# An antibody against an acidic face of a Salinicoccus Ig-like protein

How can an antibody hold a surface where charged loops surround a patch of exposed strands? Covering acidic side chains strips away their water, a cost that packing, hydrogen bonds and salt bridges must repay. The target here is a bacterial Ig-like domain-containing protein from Salinicoccus, and the binder is an antibody Fv.

Target sequence: MMLISGCGGQKDTVILSEPVPYQSLPAHAEGIFMALEEDIFYGTPEKMHVTLLNDSREVYHYGAYYQLEYKKDGMWHIVPYRENIFAKYPDFKNTGKLLEPNEGIEQNYLPEDLDLKLAPGNYRLVKTFIHSSDDYTVSVAVPFTIR

Starting binder: VH: DVQLQESGPSLVKPSQTLSLTCSVTGDSNGNRALSWIRKFPGNRLEYMGFVDREGKPYYNPSLKSRISITRDTSKNQYYLDLNSVTTEDTATYYCANRYLSYWGQGTLVTVSA VL: DIVLTQSPATLSVTPGNSVSLSCRASQSVGKILHWYQQKSHESPRLLIKYRSNLNSGIPSRFSGSGSGTDFTLSINSVETEDFGMYFCQQSKTDNWTFGGGTKLEIK

Predicted complex (target, then binder):
Amino acid sequence: MMLISGCGGQKDTVILSEPVPYQSLPAHAEGIFMALEEDIFYGTPEKMHVTLLNDSREVYHYGAYYQLEYKKDGMWHIVPYRENIFAKYPDFKNTGKLLEPNEGIEQNYLPEDLDLKLAPGNYRLVKTFIHSSDDYTVSVAVPFTIR
Amino acid sequence: DVQLQESGPSLVKPSQTLSLTCSVTGDSNGNRALSWIRKFPGNRLEYMGFVDREGKPYYNPSLKSRISITRDTSKNQYYLDLNSVTTEDTATYYCANRYLSYWGQGTLVTVSA
Amino acid sequence: DIVLTQSPATLSVTPGNSVSLSCRASQSVGKILHWYQQKSHESPRLLIKYRSNLNSGIPSRFSGSGSGTDFTLSINSVETEDFGMYFCQQSKTDNWTFGGGTKLEIK
């Protein structure tokens, strides 16, 4: 894993050097929809309020895990979590809950609890769902800005 | 395909309790959150409340003293009780999922002496 | 409670023309505003969720936009099937509220 600083300014966001393989992720795919309450934050967000909806006929697994990506030179890059975060929060994973057909759930994400330091710039929030048969996954993303 | 169907009396006298049932078909899961909404003459919609997946109700404060939303998970049915009705409670009553993305057909309840 | 005020109350339009319907909230709802259509003798139908996201099966001639307290539903090239009532609804607060509606009718 190779880390590089993100954008200009005094403290840059830590990111992985390789861009993510999927540069275009919509907020809606396969009946899964994600919405973020706010588009703009000032400094590292204290709380990100998210709504997740399942408008499909399928059951998906999901959990507490979410991914943040930062835009550097026109490309999205992962904002990595430190390894100790996964030990501290063992339920921080893509499983553990079911999202049934025609249901929704709300989640609050607290980046400061994950020791994230996010510089001003363009980000997207990515959430991944696992089909109940384990045959495939669905990922959706919503952009936001830190000022 | 999940379907919602409201049922109950179409005529209720003032001061009585309005009681409606929402039956869910095409779905084996009896633990869904379910909402009740009404539409008054003149096209005004009012969100009445819902019961969550654990069976806990949440009510519109304007109705809190008169309303009860309950369910029977074994029958996949949800119930609306509205006490002490007046003619101002005349409306079409709907059940819908929690996020109002699908609705029942609606049932008109008239409150009249 | 958050009051949603829709305008105009009635909008007459010739099919093929485009229209915009307004919803103003008494306080900010962020992006948590939704639009419904209801035709005579039918149940409400979700059109737009979270300001600008088309619900599944809704034609692309419908779109939503807005900011904080001011929201717009736009219908590009109105078709005869589009006539009916349109409602906005907020779910930002625990007490969900609807707007008073706009009737879209043939001119």

All structures and outcomes are computed predictions, and real binding may differ. H: and L: mark the binder's heavy and light chains, unprefixed residues belong to the target, and numbering is sequential along each chain. Each variant is compared with the running best, initially the starting binder.

## The heavy-chain and light-chain loops

Plainly put, do H:p.Arg53Tyr (CDR-H2) and H:p.Tyr99Phe (CDR-H3) help or harm binding?

Result: They harm predicted binding greatly. H:Arg53 forms a salt bridge with Glu103, and H:Tyr99 rests against Thr51, Leu53 and Gly104. The variant drops a charge and a hydroxyl and has no reliable bound structure, so either loss could matter.

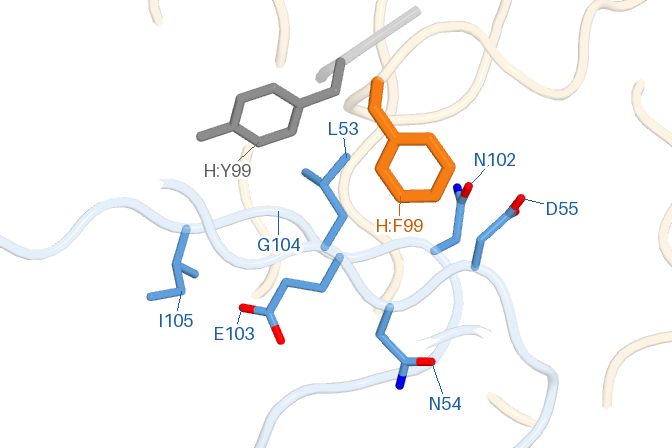
H:p.Tyr99Phe near Leu53 and Gly104, with the old side chain gray, the new one orange and the target blue. In every panel, a dashed line is a polar contact in that particular model; the text counts only contacts that most of the models share.

Are H:p.Arg53Ser and L:p.Ile32Arg (CDR-L1) likely to hurt the interaction?

Result: Yes, the model expects severe damage. Serine cannot reproduce the Glu103 salt bridge, while arginine replaces an isoleucine lying against Glu37. No dependable complex emerges, and the two effects cannot be separated.

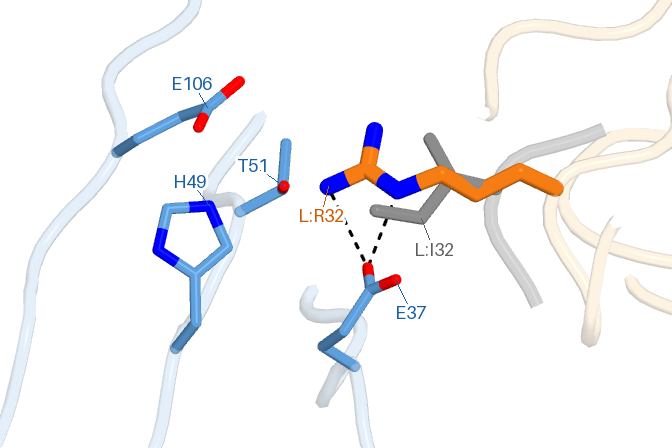
L:p.Ile32Arg with Glu37, His49, Thr51 and Glu106.

Could L:p.Asn95Ser (CDR-L3) cost the binder some grip?

Result: No, the predicted grip stays about as before. Neither side chain keeps lasting contact with the target, and the mutation is dropped.

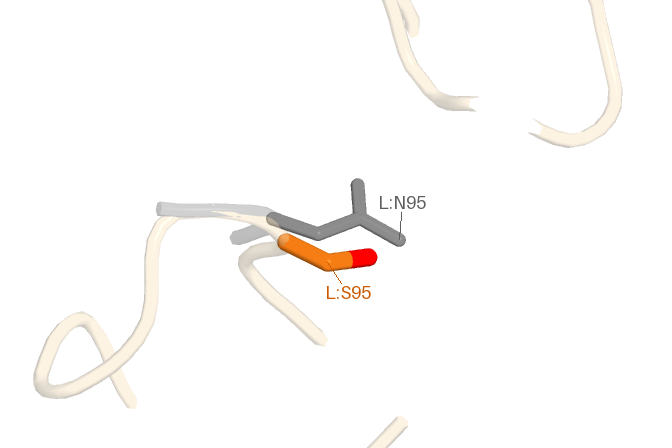
L:p.Asn95Ser, with no target residue close enough to draw.

What happens to binding with H:p.Asn97Lys (CDR-H3) and L:p.Tyr50Val (CDR-L2)?

Result: Predicted binding falls sharply. H:Asn97 only grazes Asn102, whereas L:Tyr50 covers Phe33, Ala35 and Thr51 and hydrogen-bonds to Thr51. The variant's placement is uncertain. Losing the ring is a plausible cause, though lysine may contribute.

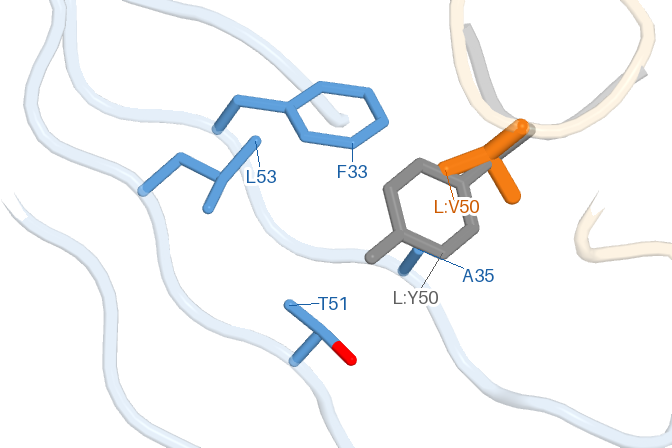
L:p.Tyr50Val, overlaid on the earlier pose, with Phe33, Ala35 and Thr51.

Does L:p.Gly30Arg (CDR-L1) help or harm?

Result: It does great harm in the model, leaving no credible complex. The glycine just brushes Glu37, and the contacts do not explain the loss. Perhaps the loop needs glycine's small size or backbone freedom.

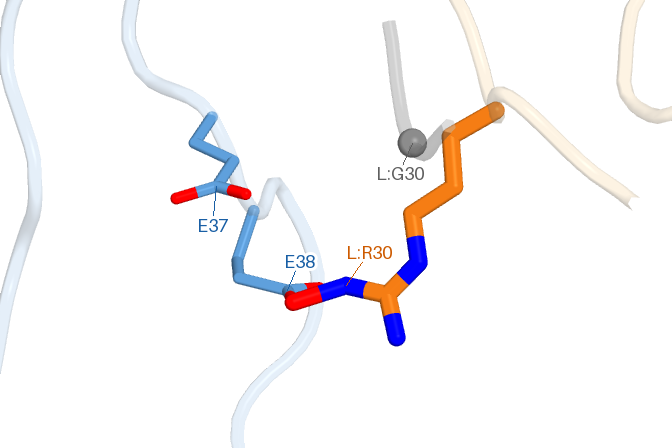
L:p.Gly30Arg with Glu37 and Glu38.

Is L:p.Tyr50Ile likely to hurt the interaction?

Result: Yes, it is predicted to hurt badly, with no reliable docking. Isoleucine is hydrophobic but lacks tyrosine's flat ring and its hydroxyl for Thr51, suggesting that greasiness alone is insufficient.

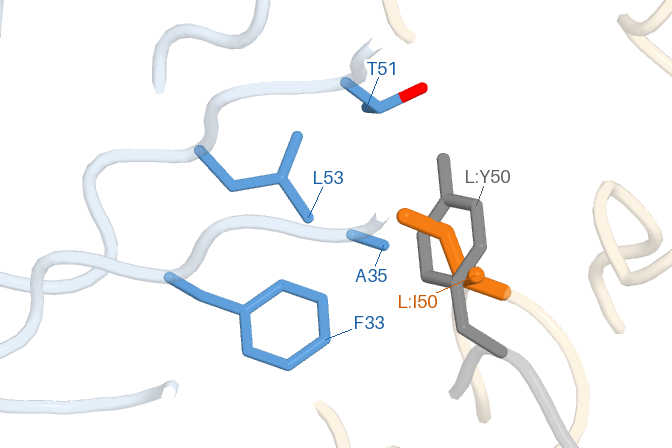
L:p.Tyr50Ile with Phe33, Ala35, Thr51 and Leu53.

## The acidic loops and neighbouring strands

Could L:p.Lys31Leu (CDR-L1) and L:p.Ser52Asp (CDR-L2) loosen the grip?

Result: No, the predicted grip tightens. The lysine has a salt bridge to Asp39 and a hydrogen bond to Leu36's backbone. Leucine gives these up, nestles against Glu37, Glu38 and Asp39, and makes a backbone-to-backbone hydrogen bond with Glu37. L:Lys92 also gains a salt bridge to Glu38.

L:Ser52 and L:Asp52 both lack steady target contacts. A closer fit at L:Leu31 may explain the gain, but neither mutation is tested alone. Both enter the running best.

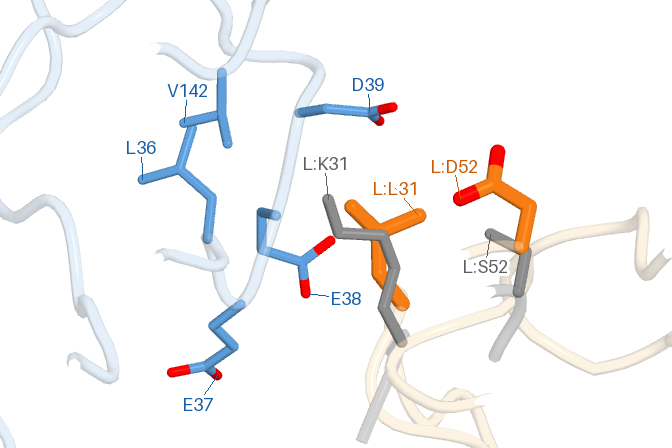
L:p.Lys31Leu and L:p.Ser52Asp with Leu36, Glu37, Glu38 and Asp39.

What does L:p.Asn53Ser (CDR-L2) do to binding?

Result: Predicted binding stays roughly put. Both small polar residues lean on Phe33, so the swap seems to preserve the contact. Asparagine is retained.

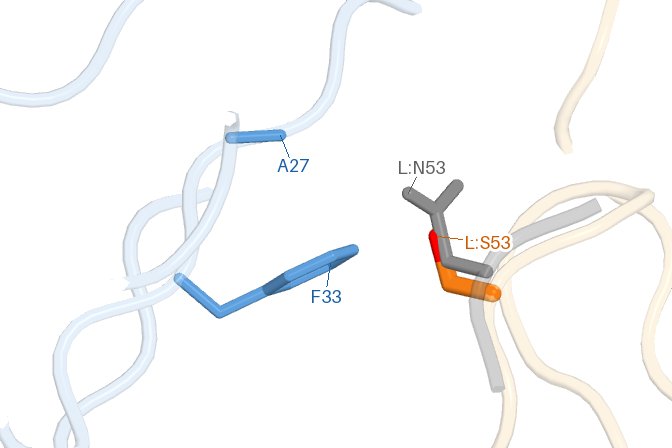
L:p.Asn53Ser with Ala27 and Phe33.

Do L:p.Tyr50Thr and L:p.Arg51His, both in CDR-L2, help or harm?

Result: They harm computed binding severely, and the model finds no convincing arrangement. Threonine offers a hydroxyl but no ring to cover Phe33. Histidine, shorter and mostly neutral, is a poor substitute in L:Arg51's salt bridge to Asp39. Either could be responsible.

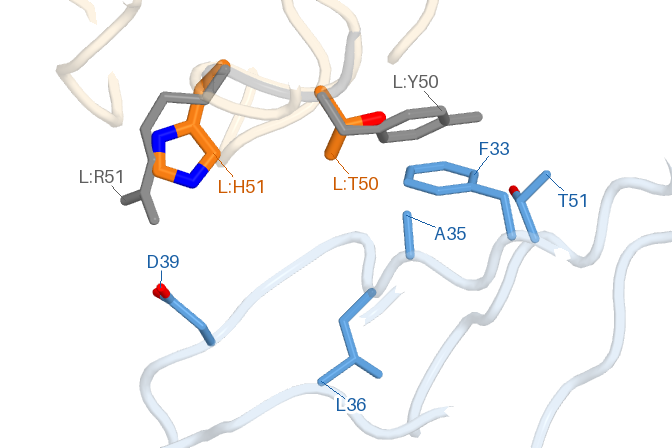
L:p.Tyr50Thr and L:p.Arg51His, overlaid on the earlier pose, with Phe33, Thr51 and Asp39.

Is L:p.Ile32Arg on its own likely to hurt the interaction?

Result: No, it is predicted to help. Arginine keeps isoleucine's contact with Glu37 and reaches further, hydrogen-bonding to His49 and Thr51 and forming a salt bridge with Glu106. L:Leu31 also settles against Leu36, and H:Tyr99 against Thr51.

The mutation joins the running best. Its earlier pairing may have suffered from H:p.Arg53Ser, although the light chain has also changed since.

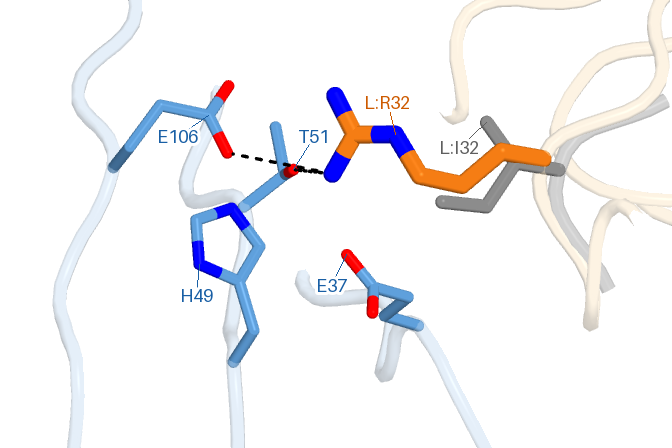
L:p.Ile32Arg with Glu37, His49, Thr51 and Glu106.

Could H:p.Asn29Ser (CDR-H1) cost some grip?

Result: No, the modelled grip hardly changes. A faint contact with Glu100 disappears, as does H:Arg32's hydrogen bond to the Pro101 backbone, so neither seems decisive. The mutation is not kept.

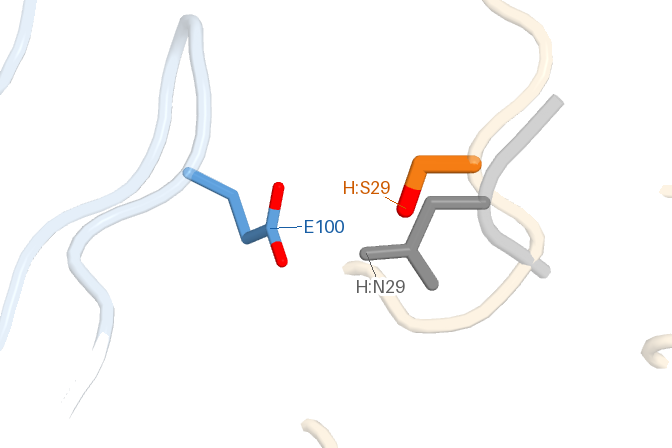
H:p.Asn29Ser with Glu100.

What happens to binding with L:p.Leu31Gln?

Result: Predicted binding drops steeply, and the docking becomes unreliable. Leucine fits along the stretch from Leu36 to Asp39. Glutamine may fall short because it offers neither leucine's nonpolar surface nor the original lysine's positive charge.

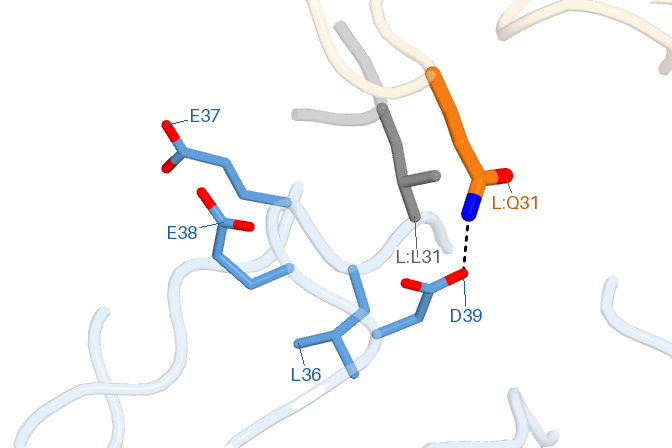
L:p.Leu31Gln with Leu36, Glu37, Glu38 and Asp39.

## The strand patch and its flanks

Do H:p.Arg53Asn and L:p.Tyr50Met help or harm?

Result: They do heavy harm to predicted binding. Asparagine cannot form the salt bridge to Glu103, and flexible methionine lacks the ring and hydroxyl that meet Phe33 and Thr51. Without a trustworthy complex, the blame cannot be divided.

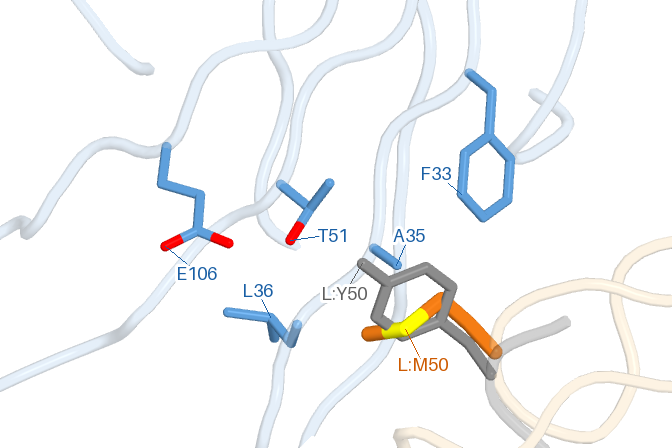
L:p.Tyr50Met with Phe33, Ala35 and Thr51.

Is L:p.Tyr50Arg likely to hurt the interaction?

Result: Yes, the expected damage is large, and no bound position is well supported. Although the target is acidic, tyrosine's partners Phe33, Ala35 and Thr51 are uncharged. They probably suit an aromatic ring better than a buried charge.

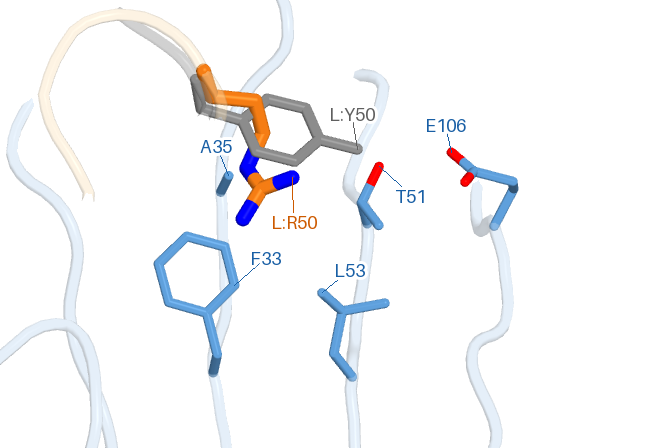
L:p.Tyr50Arg, overlaid on the earlier pose, with Phe33, Ala35, Thr51 and Glu106.

Could H:p.Arg53Gly and L:p.Leu31Trp weaken the grip?

Result: Yes, the predicted grip loosens drastically. Glycine removes the side chain that pairs with Glu103, while tryptophan may be too bulky for leucine's place beside Glu37. The model cannot place this variant confidently, and neither cause is isolated.

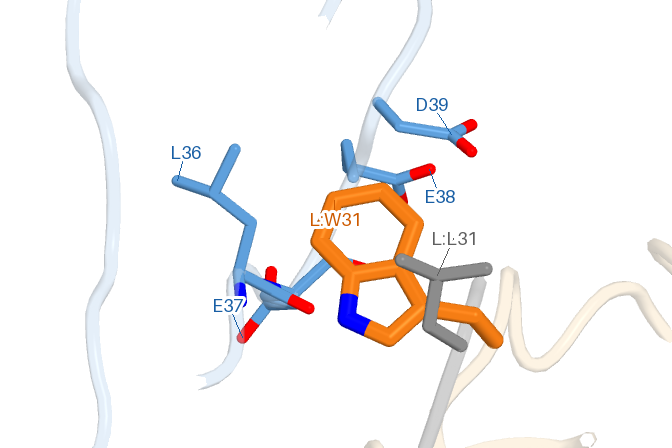
L:p.Leu31Trp, overlaid on the earlier pose, with Leu36, Glu37, Glu38 and Asp39.

What does H:p.Ala33Gln (CDR-H1) do to binding?

Result: Predicted binding increases. Alanine makes no lasting contact, but the longer glutamine hydrogen-bonds to the backbone of Gly104, a strand residue with no side chain in the way. This apparently outweighs L:Lys92 losing its salt bridge to Glu37. The mutation is carried forward.

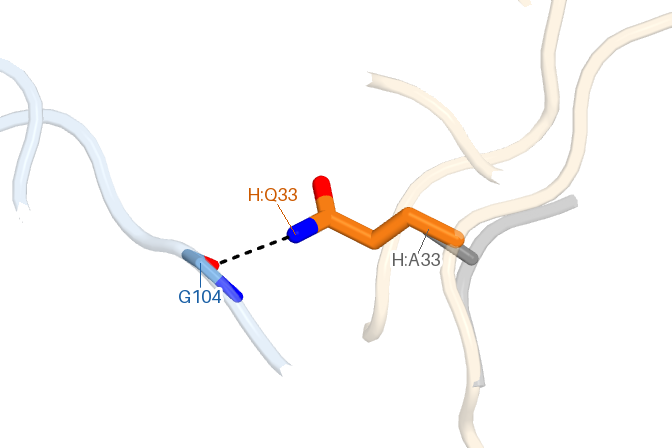
H:p.Ala33Gln with Gly104.

Do H:p.Tyr102Leu (CDR-H3) and L:p.Leu31Ala help or harm?

Result: They harm predicted binding greatly. H:Leu102 still touches the target's Asn102 but loses tyrosine's hydrogen bond to its backbone. L:Ala31 loses all steady contact with the acidic loop. L:Arg51's salt bridge to Asp39 and L:Lys92's packing against Glu37 also go.

New salt bridges (L:Arg32 to Glu37, L:Lys49 to Asp55) and a hydrogen bond from H:Asn97 to Asn102's backbone do not compensate. Both mutations may contribute.

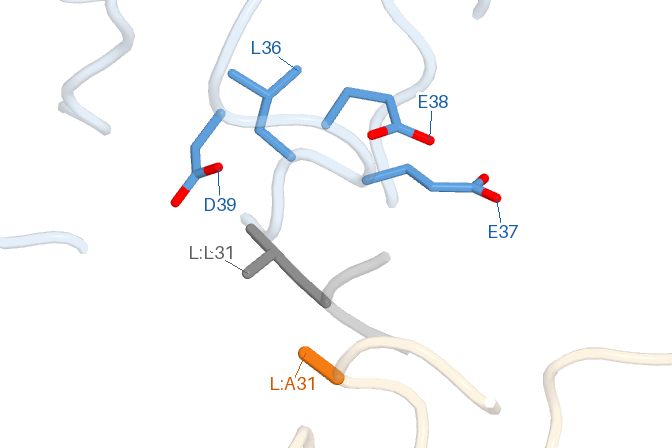
L:p.Leu31Ala with Leu36, Glu37, Glu38 and Asp39.

## The whole interface

The best design overall carries H:p.Ala33Gln, L:p.Lys31Leu, L:p.Ile32Arg and L:p.Ser52Asp. It is predicted to bind far better than the start, with a confidently modelled interface.

Final binder: VH: DVQLQESGPSLVKPSQTLSLTCSVTGDSNGNRQLSWIRKFPGNRLEYMGFVDREGKPYYNPSLKSRISITRDTSKNQYYLDLNSVTTEDTATYYCANRYLSYWGQGTLVTVSA VL: DIVLTQSPATLSVTPGNSVSLSCRASQSVGLRLHWYQQKSHESPRLLIKYRDNLNSGIPSRFSGSGSGTDFTLSINSVETEDFGMYFCQQSKTDNWTFGGGTKLEIK

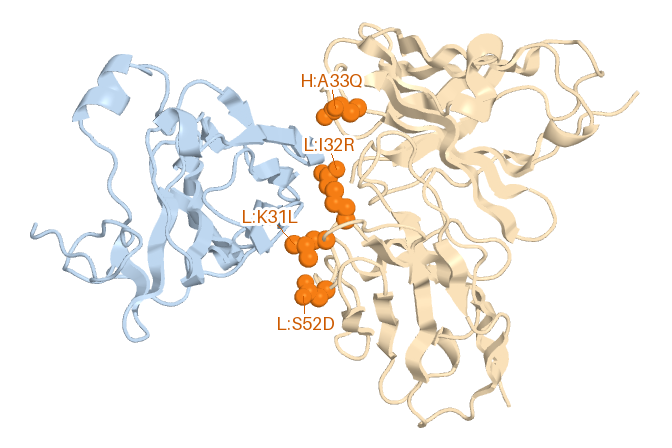
The final complex, with the target pale blue, the binder pale orange and changed side chains as orange spheres.

On the strands, the predictions favor tyrosines: L:Tyr50 over Phe33, Ala35 and Thr51, and H:Tyr99 against Thr51, Leu53, Gly104 and Glu106. The evidence is strongest for L:Tyr50, where every variant replacing it fares far worse. Along the neighbouring backbone, they favor hydrogen bonds from H:Gln33 to Gly104 and H:Tyr102 to Asn102.

For the acidic residues, they favor long positive side chains: L:Arg32 for Glu106, L:Arg51 for Asp39, L:Lys92 for Glu38 and H:Arg53 for Glu103, although H:Arg53 is never mutated alone. Beside Glu37, they favor the medium-sized, nonpolar L:Leu31.

They argue against glutamine at L:31 and, less directly, against very small or bulky residues there. Above all, they discourage adding positive charge indiscriminately: arginine improves predicted binding at L:32, where it reaches a partner, but sharply reduces it at L:30 and L:50.